# Reading an antibody interface on a YdhG-like domain, one mutation at a time

An aspartate on a helix is the most distinctive residue of this site. It is an acidic spot on a surface that also offers arginines, small alanines and greasy side chains. The target is the YdhG-like domain-containing protein, and the binder is the paired variable domains of an antibody, heavy and light.

Each effect reported here rests on how a structure prediction model rates the modelled interface; neither structures nor outcomes are measured.

Target sequence: MTFARDPRVDDYIGALPAWQQEICERVRGLIHDADPAVVETIKRTVQPYFVLDGNVCALLAARDHVNVFLYDGAMVPDPEGIITAGHDNATARTVAFREGEPINERALLAMFRAIIANNRAGGWRKLKADPDRRPGL

Starting design: VH: QVQLKESGPGLVAPSQSLSITCTVSGLSLTPSFDNWVRQPPGKGLEWLGMIWYRDEKNYNSTLKSRLSISKDNSKSQIFLKMNSLQTIDDARYYCVRVGLSPSQPTYWGQGTLVTVSA VL: QAVVTQESALTTSPGETVTLTCRSSTGAVTEEYIANWVQEKPDHLFTGLIGATSNRLPGVPARFSGSLIGDKAALTITGAQTEDEAIYFCALYGDNGIVFGGGTKLTVL

Predicted structure:
């Protein structure tokens, strides 16, 4: 891979069952493909976060699924309906993957790009206050 | 069967330092992070800090200036050092191993009682 | 400083379903949260029950489940048993470390 890896993110993913490692590494690759300036870090003490001018997404593995938590996912289009949870949240959305489920990589990459575009434009709070600045609409 | 056992001094004079050793026995198959937690008599739990598998550390911000956490993987030991103890530091001190995998249990030691004698 | 709030005490009966809640002063608990639940029994016996809000840890009885209810994390015991009488702590993972709630004393009569 051509991106800078955070060893703590490597540890988190490396401790998972093989099917979850595959999902997390594929999603990790897509996040970095969305913009080469994306940085990996740990937030909430132990949780992998991917950031560029604000949070883009976070990973959370449970025994039977992997959650990809999309920061400000409500502020971007979801024309293929890939969001699986969080519709009651004000801004955040979740894409959950279970073992054997295909990743719609094109749709997920498009969502990452839209979230990053909103972050670069000053974030959702600024976009809410000035609707004409919403490039991800 | 993974077991954690804390070993500490029992009594500590005021203003002195506390050193506690957590010894891990049994087979641990996945990377983990190790925590120190305390429970004052009759009160709830307070997180003190943690050490990652790769020696990265995170401390309770209100206690950070008095705390040092380290480990010796060759001996399967985790260490807590706390400076400048006062009677408010009376508690049972626990080491807690949390696995990074959702398939791993969380292991708690029995805890060791520390009393700061006035 | 986050304050994590739990019911101080709850009473239930064998066979009943009981739900304990965990609220953060800093905002709603959402799907991204690492919310853990821990059981304390005499004498100072701590057992981890739930990680990542809903992930039942290995060896934990199936009657224990974790979820979100509204803006709070929740621990539900479906079909409570007398051995479930204990103190239950939630722990929320924040940016400045882990914060425990005050604990809920569950009585099973």
């Amino acid at each position: 891979m051509t991106f800078a890896r955070d060893p703590r993110v490597d540890d988190y993913i490396g401790a998972l069952p093989a099917w979850q490692q595959e999902i997390c590494e594929r999603v990790r690759g897509l996040i970095h493909d969305a913009d080469p300036a994306v940085v990996e870090t740990i937030k909430r003490t132990v949780q992998p976060y991917f950031v560029l001018d604000g949070n883009v997404c976070a990973l959370l593995a449970a025994r039977d699924h992997v959650n990809v938590f999309l920061y400000d996912g409500a502020m971007v289009p979801d024309p293929e309906g890939i969001i699986t949870a969080g519709h009651d949240n004000a801004t955040a959305r979740t894409v959950a993957f279970r073992e054997g489920e295909p990743i719609n990589e094109r749709a997920l990459l498009a969502m990452f790009r839209a979230i990053i575009a909103n972050n670069r434009a000053g974030g959702w709070r600024k976009l809410k206050a000035d609707p004409d600045r919403r490039p991800g609409l | 069967q993974v077991q954690l056992k804390e070993s500490g001094p029992g009594l500590v004079a005021p203003s002195q330092s506390l050193s506690i050793t957590c010894t891990v026995s049994g087979l641990s198959l996945t990377p983990s992070f190790d925590n120190w937690v305390r429970q004052p008599p009759g009160k709830g739990l307070e997180w003190l800090g943690m050490i990652w598998y790769r020696d990265e550390k995170n401390y309770n911000s209100t206690l950070k200036s008095r705390l040092s956490i380290s480990k010796d993987n060759s001996k399967s030991q985790i260490f807590l050092k706390m400076n400048s103890l006062q009677t408010i530091d009376d508690a049972r001190y626990y080491c807690v191993r949390v696995g990074l995998s959702p398939s791993q249990p969380t292991y708690w030691g029995q805890g060791t009682l520390v009393t700061v004698s006035a | 400083q986050a304050v994590v709030t739990q019911e101080s005490a709850l009473t239930t009966s064998p066979g009943e379903t009981v739900t304990l809640t965990c609220r953060s002063s800093t905002g709603a608990v959402t799907e991204e949260y690492i919310a853990n639940w821990v059981q304390e029994k005499p004498d100072h016996l701590f057992t981890g029950l739930i990680g990542a809000t809903s992930n039942r840890l290995p060896g934990v009885p199936a009657r224990f489940s974790g979820s979100l209810i509204g803006d709070k994390a929740a621990l539900t015991i479906t079909g409570a048993q007398t051995e479930d009488e204990a103190i239950y702590f939630c722990a929320l993972y924040g940016d400045n470390g882990i914060v425990f709630g005050g604990g809920t004393k569950l009585t099973v009569l």

Numbering runs sequentially along each chain shown, so it differs from the usual antibody schemes. The aspartate is the target's Asp11, and in the starting model heavy Arg54 forms a salt bridge with it. Light Glu32 pairs in the same way with the target's Arg44, while heavy Trp52 covers the target's Arg8, Ile42 and Val46. Each trial mutates the template, the best design so far, which at first is the starting design.

## Trial 1: heavy Pro102→Ile

Problem: Heavy Pro102, in the third heavy loop, rests against the target's Leu16, Ala61, Ala62 and Arg63. Describe the change in predicted affinity resulting from heavy Pro102→Ile.

Solution: Predicted affinity falls, and the template stays. Ile102 keeps only the contact with the target's Ala62. Both residues are hydrophobic, so the likely problem is a poorer fit to the patch, not a change in polarity.

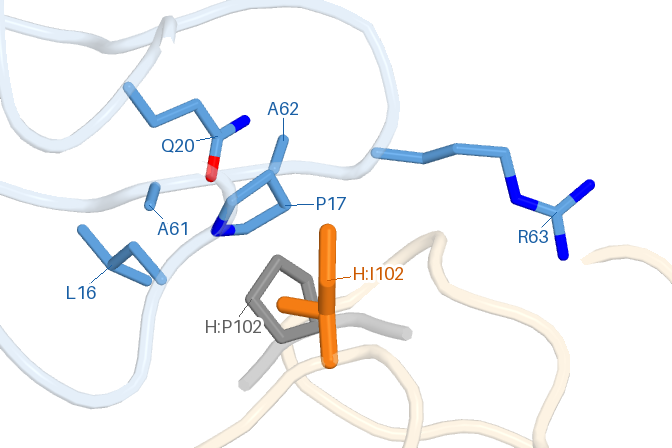
Heavy Pro102→Ile in close-up, with the old side chain gray, the new one orange and target residues such as Leu16, Ala61, Ala62 and Arg63 blue. Each close-up shows one of several predicted models, with close polar atoms joined by dashes; a bond that most other predictions lack is treated as absent in the text.

## Trial 2: light Asp95→Ile

Problem: Light Asp95, in the third light loop, hydrogen-bonds through its side chain to the backbone of the target's Arg44. Does the light Asp95→Ile variant bind the target more tightly than the template does?

Solution: No, the model predicts weaker binding, and the template is kept. Ile95 makes only slight contact with the target's Arg44. An isoleucine side chain cannot form the lost hydrogen bond, and here it finds no greasy partner in exchange, which probably explains the drop.

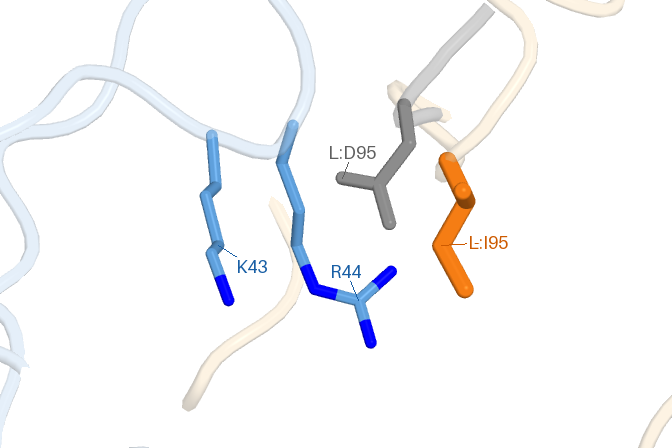
Close-up of light Asp95→Ile with the target's Lys43 and Arg44.

## Trial 3: heavy Arg54→Tyr + light Glu32→Gln

Problem: Heavy Arg54, in the second heavy loop, touches the target's Asp11 and forms the salt bridge with it. Light Glu32, in the first light loop, has its own salt bridge to the target's Arg44, lies against Phe69, and hydrogen-bonds to Gln47, Tyr49 and Tyr71. Classify the effect of heavy Arg54→Tyr + light Glu32→Gln on binding to the target as increased, decreased, or unchanged.

Solution: Decreased, by prediction, so neither mutation is carried forward. Tyr54 still reaches the target's Asp11, now with a hydrogen bond, and adds Pro7. Gln32 keeps contact only with the target's Phe69 and Tyr71. Losing the negative charge opposite Arg44 may be the cost, but the pair cannot be separated here.

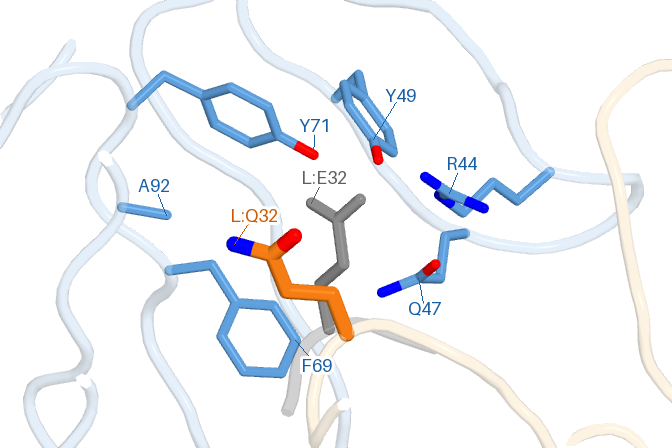
Close-up of light Glu32→Gln with target residues including Arg44, Gln47, Phe69 and Tyr71.

## Trial 4: heavy Pro102→Thr + light Ile34→Thr

Problem: In the template, heavy Pro102 still covers the target's Leu16, Ala61, Ala62 and Arg63, and light Ile34, in the first light loop, sits on Gln47 and Leu60. Is heavy Pro102→Thr + light Ile34→Thr expected to increase the affinity of the binder for the target?

Solution: No; a decrease is expected, and the template is unchanged. Thr102 has no lasting contact with the target, and Thr34 only grazes Gln47 and Leu60. Threonine is more polar than either residue it replaces, which probably suits these greasy contacts less well. The shares of the two mutations remain unknown.

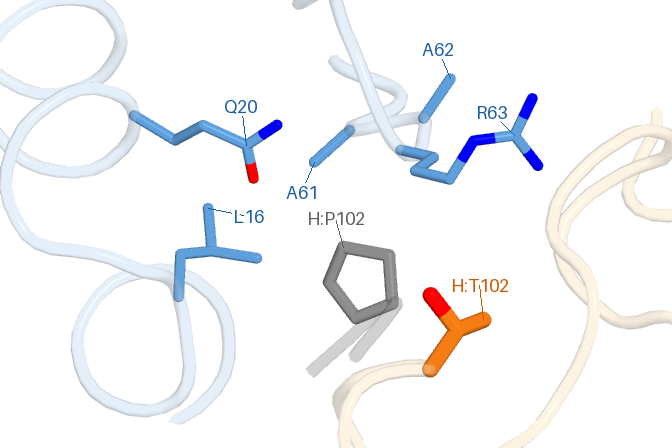
Close-up of heavy Pro102→Thr with target residues including Leu16, Ala61, Ala62 and Arg63.

## Trial 5: heavy Val98→Gln + heavy Ser103→Phe + light Tyr33→His + light Asn55→Ser

Problem: Heavy Val98 and Ser103, both in the third heavy loop, have no steady contact with the target. Light Tyr33 lies on the target's Arg44. Light Asn55, in the second light loop, touches Ala62 and Arg63, and its side chain hydrogen-bonds to the backbone of Arg63. Describe the change in predicted affinity resulting from the four mutations together.

Solution: Predicted affinity rises, and all four mutations enter the template. Phe103 now lies against the target's Pro17, Gln20 and Arg63. Ser55 keeps the hydrogen bond to Arg63, His33 hardly meets Arg44, and Gln98 stays out of contact. The antibody also shifts on the target. The new aromatic surface at 103 is a plausible source of the gain, though no single mutation is isolated.

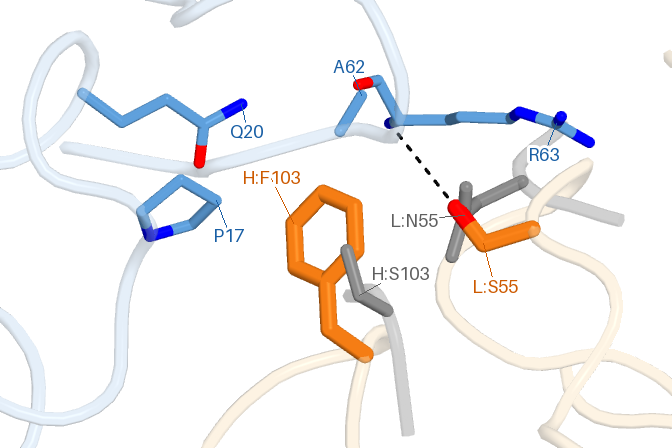
Close-up of heavy Ser103→Phe and light Asn55→Ser with the target's Pro17, Gln20, Ala62 and Arg63.

## Trial 6: light Glu32→Ser + light Ser55→Gln

Problem: After the shift, light Glu32 hydrogen-bonds to the target's Arg44 through its backbone and touches Phe69. Light Ser55 hydrogen-bonds to the backbone of Arg63. Does this double variant bind the target more tightly than the template does?

Solution: No, less tightly, according to the prediction; the template stands. Ser32 keeps both contacts and adds a side-chain hydrogen bond to the target's Arg44, while Gln55 keeps its bond and gains Ala62. These local changes do not explain the fall. Hydrogen bonds lost elsewhere, including light Glu31 to the target's His65, may contribute.

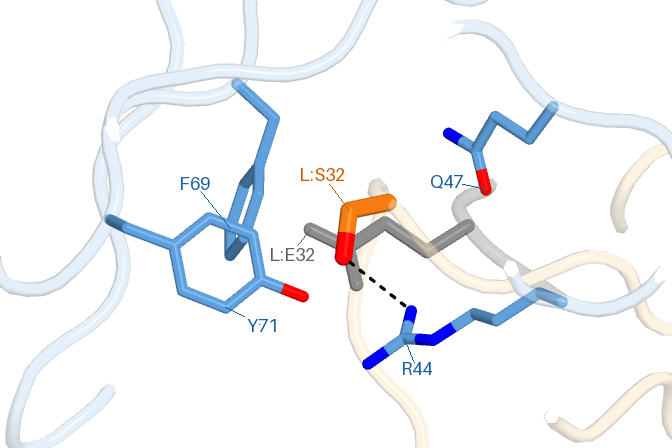
Close-up of light Glu32→Ser with the target's Arg44, Gln47, Phe69 and Tyr71.

## Trial 7: heavy Asn58→Tyr + heavy Phe103→Glu

Problem: Heavy Asn58, in the second heavy loop, only skims the target's Thr45. Heavy Phe103 lies on Pro17, Gln20 and Arg63. Classify the effect of heavy Asn58→Tyr + heavy Phe103→Glu on binding to the target as increased, decreased, or unchanged.

Solution: Decreased, the model predicts, and the template keeps Asn58 and Phe103. Tyr58 gains a hydrogen bond to the target's Arg8 and firmer contact with Thr45, yet Glu103 has only weak contact with Pro17 and Arg63. A charged side chain probably replaces the phenylalanine's hydrophobic contact poorly, although the mutations were tested together.

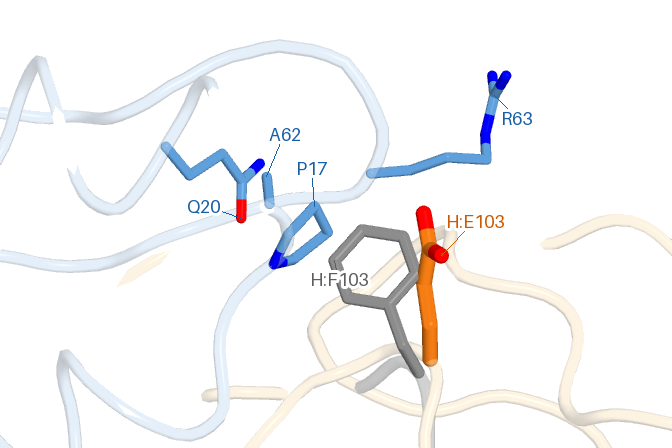
Close-up of heavy Phe103→Glu with the target's Pro17, Gln20, Ala62 and Arg63.

## Trial 8: heavy Arg54→Tyr + light Ile34→Ala

Problem: Heavy Arg54 touches the target's Pro7 and holds its salt bridge with Asp11. Light Ile34 sits on the target's Leu60. Is heavy Arg54→Tyr + light Ile34→Ala expected to increase the affinity of the binder for the target?

Solution: Yes, an increase is expected, and both mutations join the template. Tyr54 meets the target's Pro7, Arg8 and Asp11 and hydrogen-bonds to Asp11. Ala34 makes only faint contact with Gln47 and Leu60. Tyrosine's broad aromatic surface may repay the lost salt bridge, but the pair shares the credit.

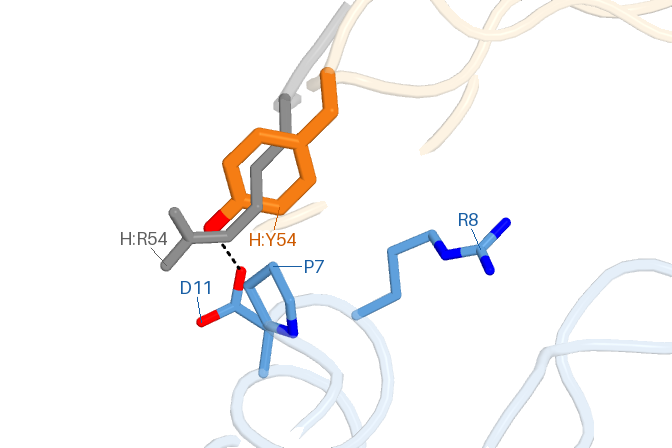
Close-up of heavy Arg54→Tyr with the target's Pro7, Arg8 and Asp11.

## Trial 9: light Ser54→Glu

Problem: Light Ser54, in the second light loop, only brushes the target's His65. Describe the change in predicted affinity resulting from light Ser54→Glu.

Solution: Predicted affinity falls, and Ser54 remains in the template. Glu54 gains a hydrogen bond to the target's His65 but also comes close to Asp64. Repulsion between the two negative charges is the likely cost.

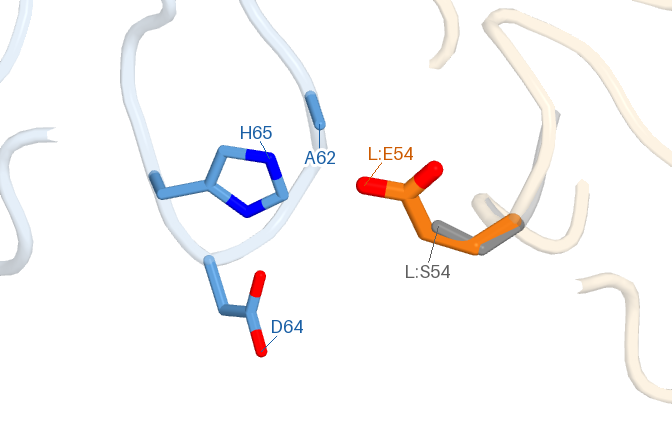
Close-up of light Ser54→Glu with the target's Ala62, Asp64 and His65.

## Trial 10: heavy Thr30→Val + heavy Phe103→Met

Problem: Heavy Thr30, in the first heavy loop, has no steady contact with the target. Heavy Phe103 covers the target's Pro17, Gln20 and Arg63. Does this double variant bind the target more tightly than the template does?

Solution: No, the prediction is about equal binding, so the template is not replaced. Val30 still makes no steady contact. Met103 touches the target's Pro17, Ala61, Ala62 and Arg63, giving up Gln20. Methionine is also large and hydrophobic, which may be why it serves about as well.

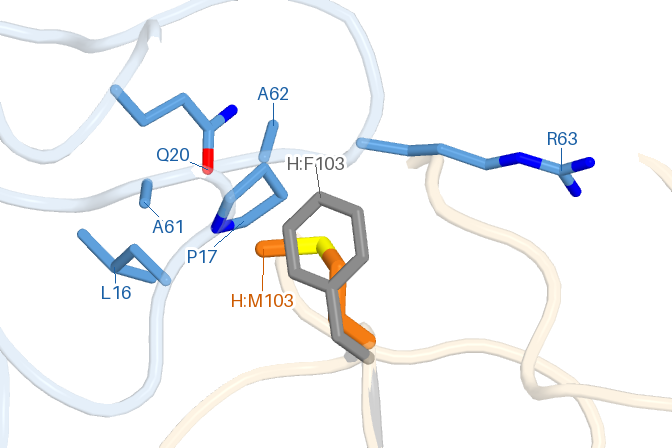
Close-up of heavy Phe103→Met with target residues including Pro17, Gln20, Ala61, Ala62 and Arg63.

## Trial 11: light Asp95→Ile

Problem: This mutation returns in a changed template, where light Asp95 forms a salt bridge with the target's Arg44. Classify the effect of light Asp95→Ile on binding to the target as increased, decreased, or unchanged.

Solution: Increased, by prediction, and Ile95 enters the template. It now rests on the target's Leu137, where light Ala2 and His33 also gather, while light Thr26 meets the neighboring Gly136. Unlike in trial 2, the isoleucine has a hydrophobic partner, which probably outweighs the lost salt bridge.

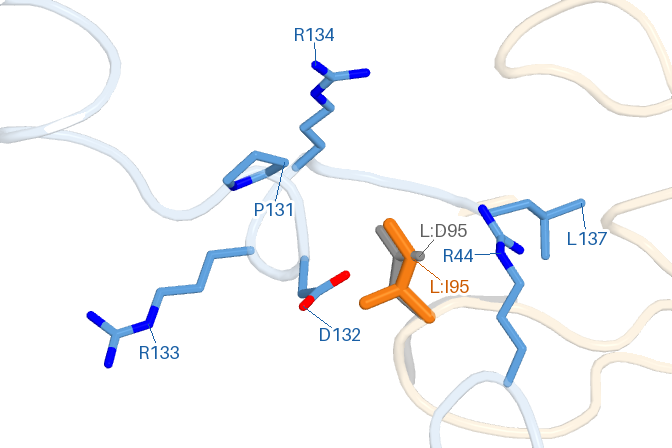
Close-up of light Asp95→Ile with target residues including Arg44, Arg134 and Leu137.

## Trial 12: heavy Tyr53→Trp + heavy Leu100→Trp + heavy Phe103→Tyr + light Tyr93→Lys

Problem: Heavy Tyr53 touches the target's Asp11 and hydrogen-bonds to it, heavy Leu100 lies on Asp11 and Tyr12, and heavy Phe103 covers Pro17, Gln20 and Arg63. Light Tyr93 touches Arg44 and Thr45 and hydrogen-bonds to Arg44 through its backbone. Is the fourfold mutation expected to increase the affinity of the binder for the target?

Solution: No; a large decrease is expected, and the template is retained. The model cannot place this variant on the target with confidence, so there are no reliable new contacts to read. The contacts cannot show which mutation does the damage.

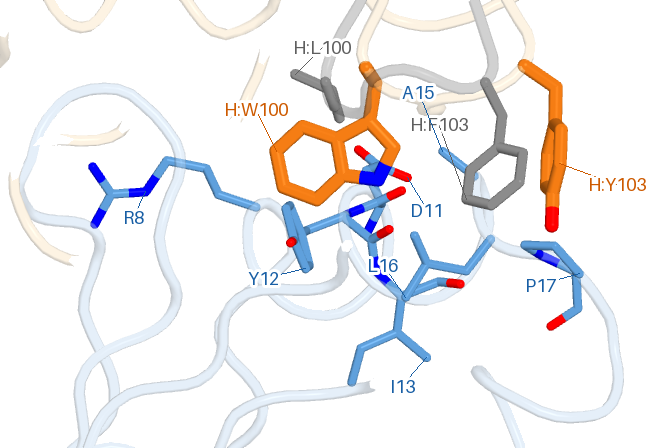
Close-up of heavy Leu100→Trp and Phe103→Tyr, with the variant laid onto the earlier design's pose, near target residues including Asp11, Tyr12 and Pro17.

## Trial 13: light Ala34→Asn + light Tyr93→Ser

Problem: Light Ala34 has slight contact with the target's Gln47 and Leu60. Light Tyr93 touches Arg44 and Thr45, with a backbone hydrogen bond to Arg44. Describe the change in predicted affinity resulting from light Ala34→Asn + light Tyr93→Ser.

Solution: Predicted affinity holds roughly steady, and the template does not change. Asn34 settles on the target's Leu60. Ser93 keeps the backbone bond and its contact with Arg44 but loses Thr45. Light Glu32 regains its salt bridge with Arg44, so gains and losses may offset each other.

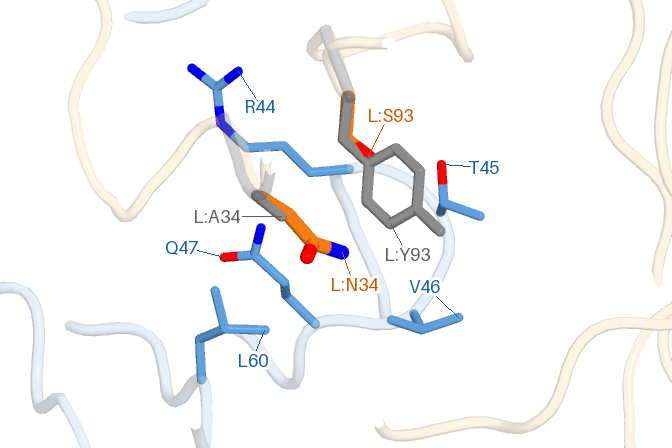
Close-up of light Tyr93→Ser and Ala34→Asn with target residues including Arg44, Thr45, Gln47 and Leu60.

## Trial 14: heavy Trp52→Asp

Problem: Heavy Trp52, in the second heavy loop, covers the target's Arg8, Ile42 and Val46. Does the heavy Trp52→Asp variant bind the target more tightly than the template does?

Solution: No, weaker binding is predicted, and Trp52 stays. Asp52 has little contact with the target's Arg8 and none with Ile42 or Val46. Its charge is opposite to that of Arg8, but this apparently does not make up for the lost aromatic surface.

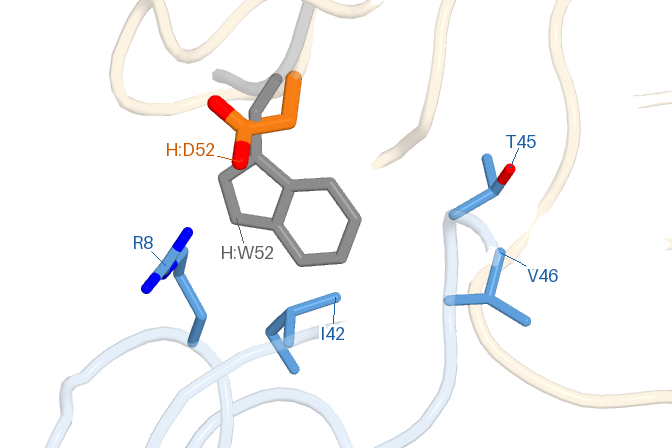
Close-up of heavy Trp52→Asp with the target's Arg8, Ile42, Thr45 and Val46.

## Trial 15: light Ser55→Gly + light Ile98→Phe

Problem: Light Ser55 touches the target's Arg63 and hydrogen-bonds to its backbone. Light Ile98, in the third light loop, has marginal contact with Thr45. Classify the effect of light Ser55→Gly + light Ile98→Phe on binding to the target as increased, decreased, or unchanged.

Solution: Decreased, and by a large margin in the prediction; the template survives. Gly55 has no side chain to make the hydrogen bond and scarcely meets the target's Arg63, while Phe98 has no steady contact. Light Glu32 regains its salt bridge with Arg44, so the contacts do not fully explain so large a fall.

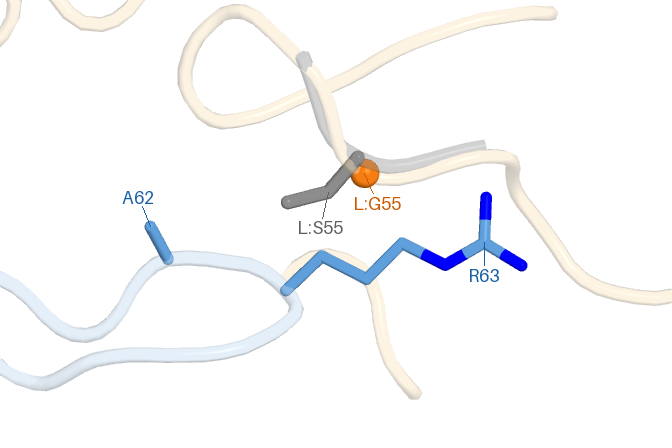
Close-up of light Ser55→Gly with the target's Ala62 and Arg63.

## The final design

The best design is the template from trial 11, predicted to bind far better than the starting design.

Final design: VH: QVQLKESGPGLVAPSQSLSITCTVSGLSLTPSFDNWVRQPPGKGLEWLGMIWYYDEKNYNSTLKSRLSISKDNSKSQIFLKMNSLQTIDDARYYCVRQGLSPFQPTYWGQGTLVTVSA VL: QAVVTQESALTTSPGETVTLTCRSSTGAVTEEHAANWVQEKPDHLFTGLIGATSSRLPGVPARFSGSLIGDKAALTITGAQTEDEAIYFCALYGINGIVFGGGTKLTVL

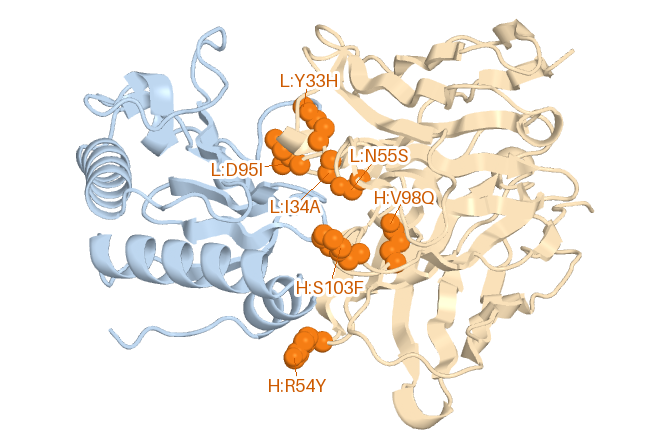
The whole final complex, with the target pale blue, the binder pale orange and the side chains that differ from the start shown as orange spheres.

## What this target wants from a binder

Around the target's Asp11, the predictions favor aromatic side chains that can also hydrogen-bond, as heavy Tyr53 and Tyr54 do. Tyr54 appears in one losing pair and one winning pair, so its own share is uncertain. Beside it, heavy Trp52 has the clearest support: tested alone, a small acid there is predicted to be worse.

Near the target's Pro17 and Arg63, heavy 103 seems to want a large hydrophobic side chain. Phenylalanine and methionine come out about level, and the pair containing glutamate does worse. Heavy Pro102 is best left alone in the starting pose, since isoleucine fails by itself and threonine fails in a pair.

On the light chain, a small side chain at 55 that can hydrogen-bond to the backbone of Arg63 is favored, though every test there was combined with others. Glu32 looks worth keeping, with the same caution. At 54, an added acid near the target's Asp64 is predicted to hurt.

Light 95 teaches the broadest lesson. Isoleucine is predicted to fail where it has no greasy partner and to help once the target's Leu137 is within reach. The predictions therefore favor matching each side chain to its neighbors in the current pose, and retesting a rejected mutation after the pose changes.